# Editing a nanobody against Mediator subunit 31

The target was Mediator of RNA polymerase II transcription subunit 31: MAAAVAMETDDAGNRLRFQLELEFVQCLANPNYLNFLAQRGYFKDKAFVNYLKYLLYWKDPEYAKYLKYPQCLHMLELLQYEHFRKELVNAQCAKFIDEQQILHWQHYSRKRMRLQQALAEQQQQNNTSGK

The starting nanobody, numbered sequentially along its chain, was: EVQLVESGGGLVQPGGSLRLSCTASGMDDEVNSLGWYRQAPGNQRELAATILVPGLTAYADSVKGRFTISRDKNTVYLQMNSLKPEDTAVYYCHLQKFYGPPRRPNYWGQGTQVTVSS

All structures and binding outcomes here were predicted by computation, and none was measured.

Design 1. L52T+R104Y was expected, if tested, to come out behind the starting nanobody. Binder L52 in CDR2 had rested on target L20, while R104 in CDR3 had formed a salt bridge with target E21 and a hydrogen bond with target Y54. Tyrosine lacks the charge for that bridge, a plausible cost, but the variant had no reliable pose to inspect.

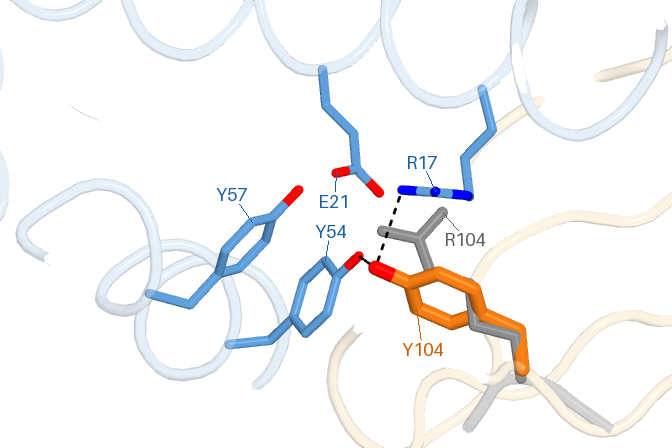
Binder edit R104Y, old side chain gray and new one orange, with target R17, E21, Y54 and Y57 in blue. These views use one predicted model apiece and draw its polar contacts as dashes; a bond that most other predictions lack is treated as absent in the text.

Design 2. The S33L+P54A variant showed poorer predicted binding than the current lead, still the starting nanobody. Binder S33 in CDR1 had grazed target R17, and P54 in CDR2 had sat against target F24, F48 and Y51. Leucine may have crowded R17, though the pose was uncertain and neither edit was isolated.

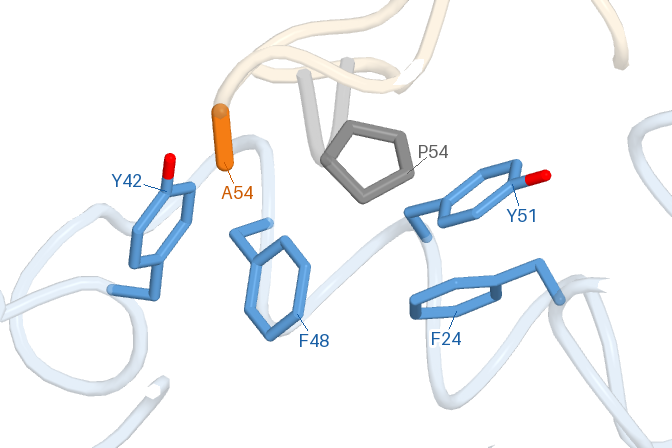
Binder edit P54A, overlaid on the earlier pose, with target F24, Y42, F48 and Y51.

Design 3. P54A+F98I was predicted to associate with the target more readily than the current lead. Binder A54 kept target F24 and F48 but released Y51, while I98 in CDR3 kept target Y51 and Y54 and added N50. The pose shifted, and binder V31 also left target Y51. Smaller side chains may have seated better on this aromatic surface. Both edits were carried forward.

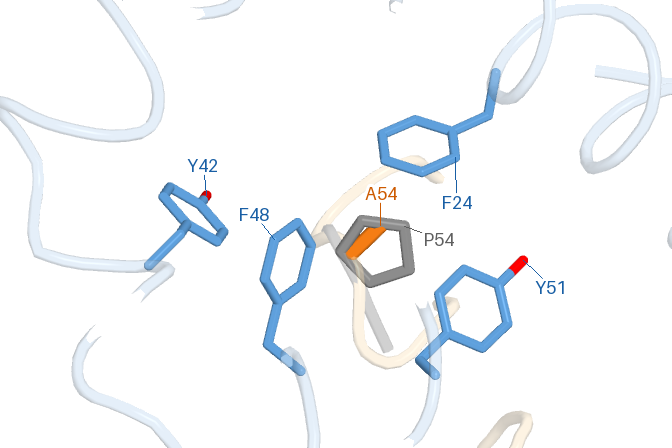
Binder edit P54A beside target F24, Y42, F48 and Y51.

Design 4. V53T was expected to come out far behind the current lead. Binder V53 in CDR2 had packed against target A47 and Y51, and the variant could not be placed confidently. Threonine resembles valine in shape but trades a methyl for a hydroxyl, suggesting that this patch needed a nonpolar partner.

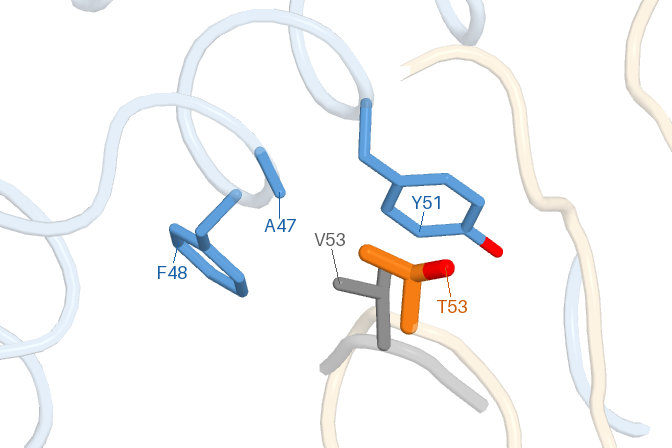
Binder edit V53T beside target A47, F48 and Y51.

Design 5. The L56V+P101A variant showed much poorer predicted binding. Binder L56 in CDR2 had covered target L20 and F24, and P101 in CDR3 had touched target Y57. No dependable pose emerged. Valine's shorter reach or a loop loosened by losing proline could have been responsible.

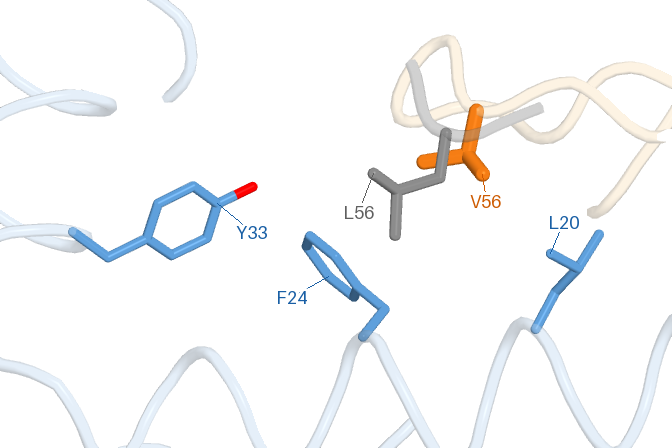
Binder edit L56V near target L20, F24 and Y33.

Design 6. D29P was predicted to associate far less readily than the current lead. Binder D29 in CDR1 had leaned on target K46 and hydrogen-bonded through its backbone to target N50. Proline restricts the backbone and lacks an amide hydrogen, so it may have disrupted that arrangement, although its placement remained unresolved.

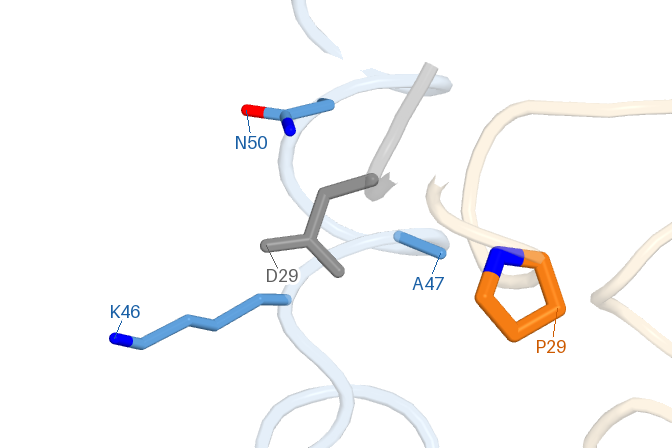
Binder edit D29P, overlaid on the earlier pose, with target K46, A47 and N50.

Design 7. L52E was expected to trail the current lead by a wide margin. Binder L52 had made a nonpolar contact with target L20, and the variant found no convincing pose. Burying a carboxylate against leucine, close to the acidic target E21, was probably costly.

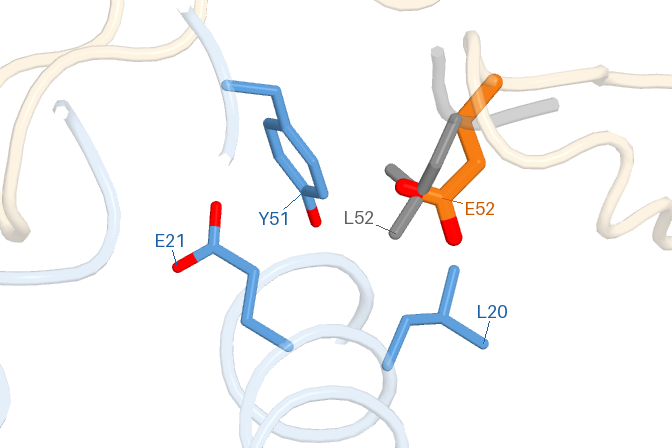
Binder edit L52E near target L20, E21 and Y51.

Design 8. The L52F+P101V variant showed much weaker computed binding. The edits replaced the binder residues lying against target L20 and Y57, respectively, and left no trustworthy pose. A ring may have been too bulky at position 52, though the lost proline could also have mattered.

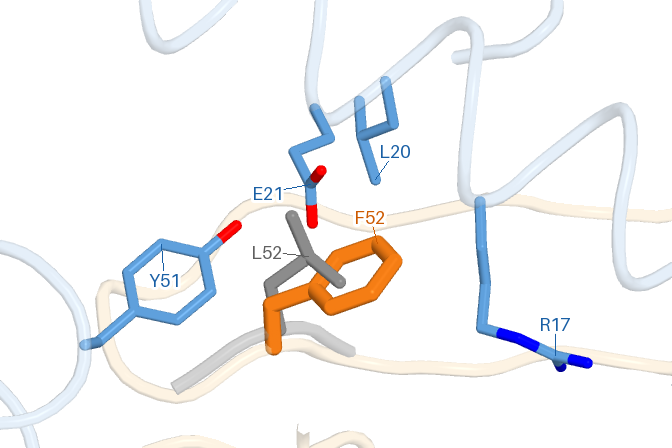
Binder edit L52F, overlaid on the earlier pose, with target R17, L20, E21 and Y51.

Design 9. D29F+R104Y was modelled as associating far less readily than the current lead. Binder D29 had engaged target K46 and N50, while R104 had bridged to target E21 and hydrogen-bonded to target Y54 and Y57. Aromatic rings probably replaced these polar interactions poorly, but the new contacts could not be established.

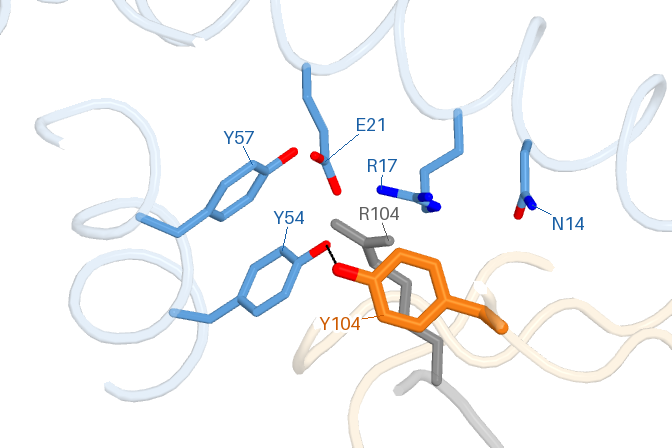
Binder edit R104Y near target R17, E21, Y54 and Y57.

Design 10. S33Y was expected, if tested, to fall far behind the current lead. Binder S33 had only brushed target R17, yet tyrosine left the pose uncertain. A lightly engaged residue can still occupy a tight space, and this one probably had no room for a ring.

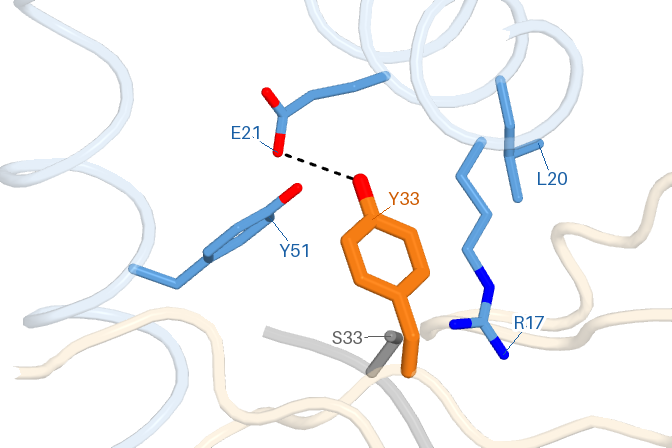
Binder edit S33Y near target R17, L20, E21 and Y51.

Design 11. The L52F+L56I variant showed much poorer predicted binding. Both binder leucines had rested on target L20, with L56 also reaching target F24. Extra bulk at 52 or branching nearer the backbone at 56 may have spoiled the fit, but no reliable pose distinguished these possibilities.

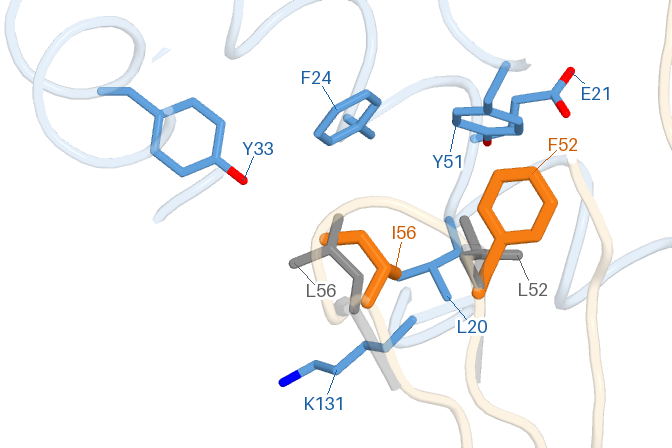
Binder edits L52F+L56I, overlaid on the earlier pose, with target L20, E21, F24, Y33 and Y51.

Design 12. L56F was predicted to associate more readily than the current lead. Binder F56 retained leucine's contacts with target L20 and F24 and extended to target E23 and C27. The broad ring apparently covered more of this helix face, and the edit was carried forward.

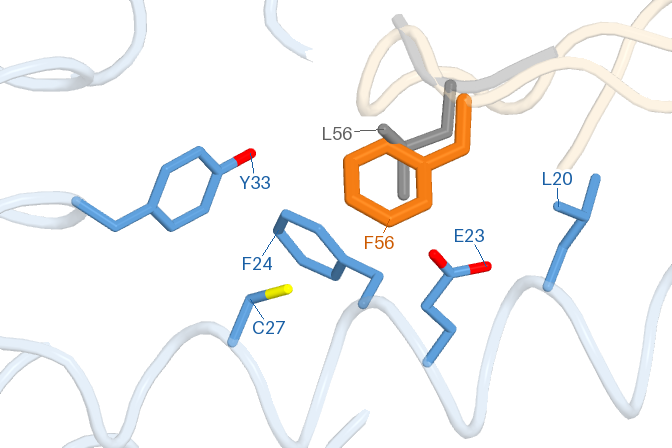
Binder edit L56F beside target L20, E23, F24 and C27.

Design 13. L52T+A58G was expected to come out far ahead of the current lead. Binder T52 still met target L20, whereas G58, also in CDR2, only skimmed target L16 and L20, where alanine had packed. Binder N32 gained a hydrogen bond to target E21, and binder V53 took over target F48 from A54. Binder Q96 lost its hold on target R17. Trimming CDR2 may have let neighbouring residues settle better, though neither edit could be credited alone. Both were kept.

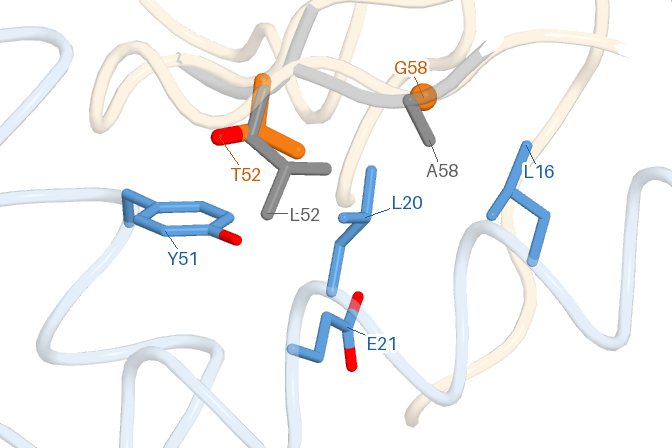
Binder edits L52T+A58G beside target L16, L20, E21 and Y51.

Design 14. The N32Y+V53W variant showed much poorer computed binding. Binder N32 in CDR1 had hydrogen-bonded to target E21 and Y54, and V53 had nestled among target A47, F48 and Y51. The variant could not be positioned with confidence, perhaps because one or both rings overfilled these sites.

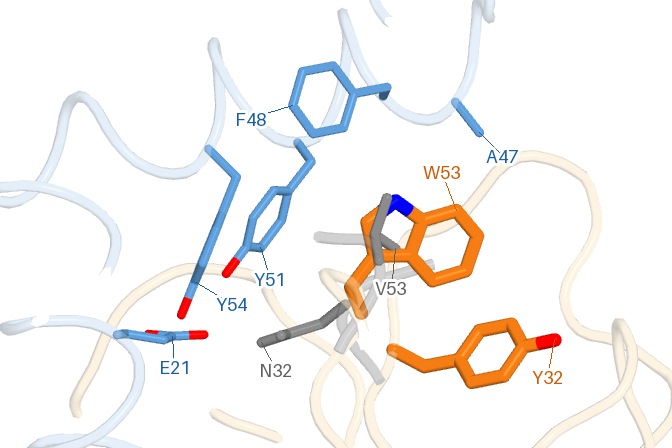
Binder edits N32Y+V53W near target E21, A47, F48, Y51 and Y54.

Design 15. A54F+H94E was predicted to associate far less readily than the current lead. Binder F54 added target F48 to F24 and Y51, and E94 in CDR3 turned a glancing contact with target R17 into a salt bridge. Other contacts appeared, including a backbone hydrogen bond between binder R45 and target D10. However, binder N32 and Y37 lost their hydrogen bonds to target E21 and D10, respectively, and binder T52 left target L20. Those losses may have outweighed the gains.

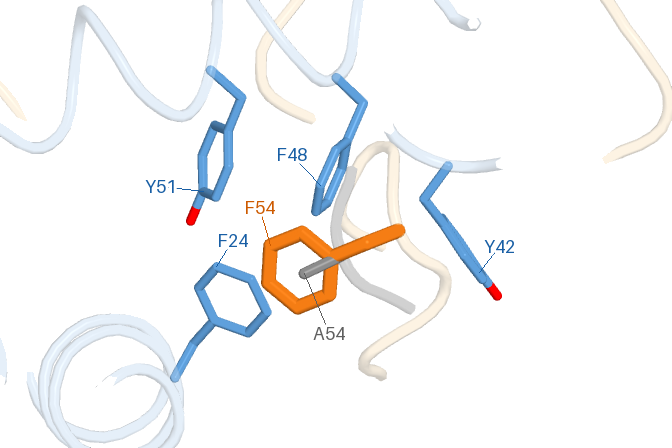
Binder edit A54F beside target F24, Y42, F48 and Y51.

Design 16. N32S+T57A was expected to come out about level with the current lead, and was not kept. The shorter binder S32 lost asparagine's bonds to target E21 and Y54, while position 57 in CDR2 still just grazed target L20. Binder framework residue L47 left target G13 and L16, but binder V31 gained target N50 and Y51, possibly compensating.

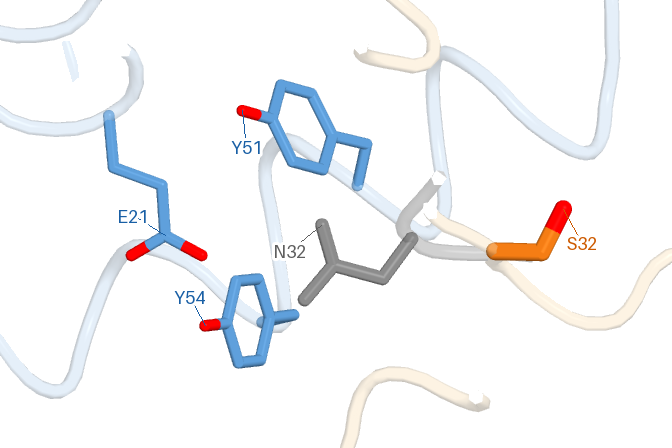
Binder edit N32S near target E21, Y51 and Y54.

Design 17. The K97L variant showed poorer predicted binding. Neither side chain at this CDR3 position touched the target steadily, so direct contacts did not explain the result. The binder's N-terminus picked up target A2 and A4 while binder D29 lost target K46, A47 and N50, suggesting an indirect effect on seating.

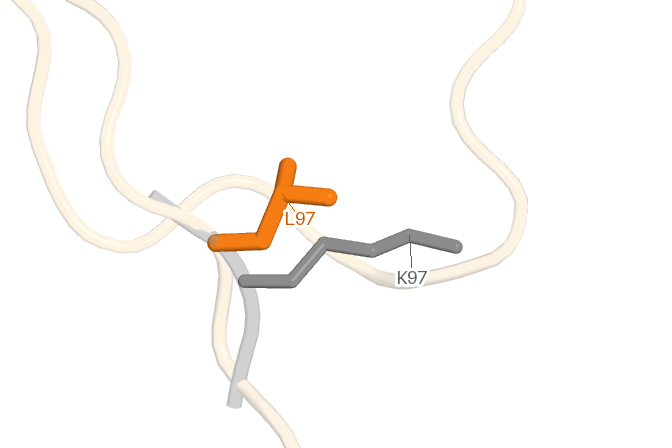
Binder edit K97L, with no target residue close enough to be drawn.

Design 18. F56L was predicted to associate less readily than the current lead. Both binder side chains touched target L20, E23 and F24, so the contact partners alone did not account for the difference. The ring probably filled the site more completely, consistent with design 12.

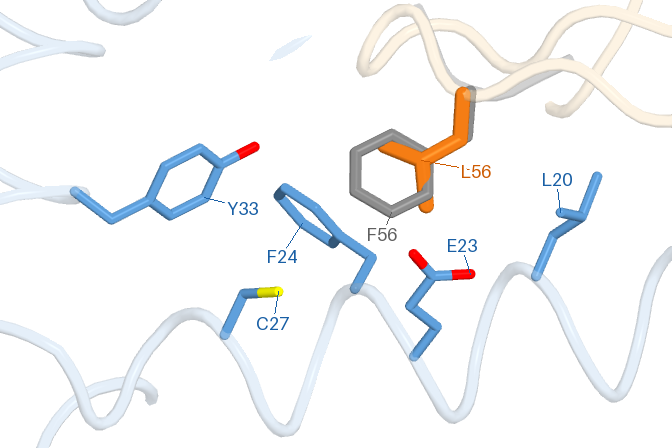
Binder edit F56L beside target L20, E23, F24 and C27.

The best design overall was design 13, which carried L52T+P54A+L56F+A58G+F98I. Its interface was modelled confidently, and its predicted binding was far better than that of the starting nanobody.

Its sequence was: EVQLVESGGGLVQPGGSLRLSCTASGMDDEVNSLGWYRQAPGNQRELAATITVAGFTGYADSVKGRFTISRDKNTVYLQMNSLKPEDTAVYYCHLQKIYGPPRRPNYWGQGTQVTVSS

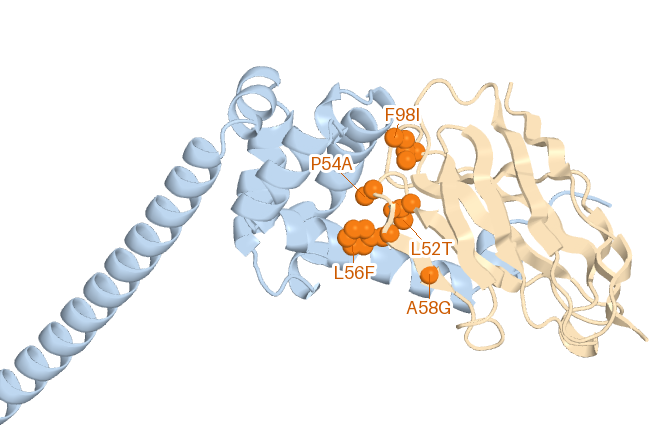
The whole final complex, with the target pale blue, the binder pale orange and side chains differing from the start as orange spheres.

The predictions favored a CDR2 fitted closely to the target's hydrophobic surface around L20, F24, F48 and Y51. Single edits supported phenylalanine over leucine at binder position 56 and nonpolar valine over threonine at 53. Small residues at binder 52, 54 and 58, and isoleucine at 98, were favored only within pairs. Around this core, polar binder residues supplied hydrogen bonds: D29 through its backbone to target N50, framework Y37 to target D10 and R17, and R104 to target Y54 and Y57. Binder N32 bonded to target E21 and Y54 but appeared replaceable by serine.

In the binder, the predictions argued against proline at 29, tyrosine at 33, glutamate at 52 and leucine at 97. Large rings at 32, 52, 53, 54 and 104 also fared poorly, though always alongside another edit. Overall, they favored an aromatic ring at 56, compact neighbours around it and an intact polar rim.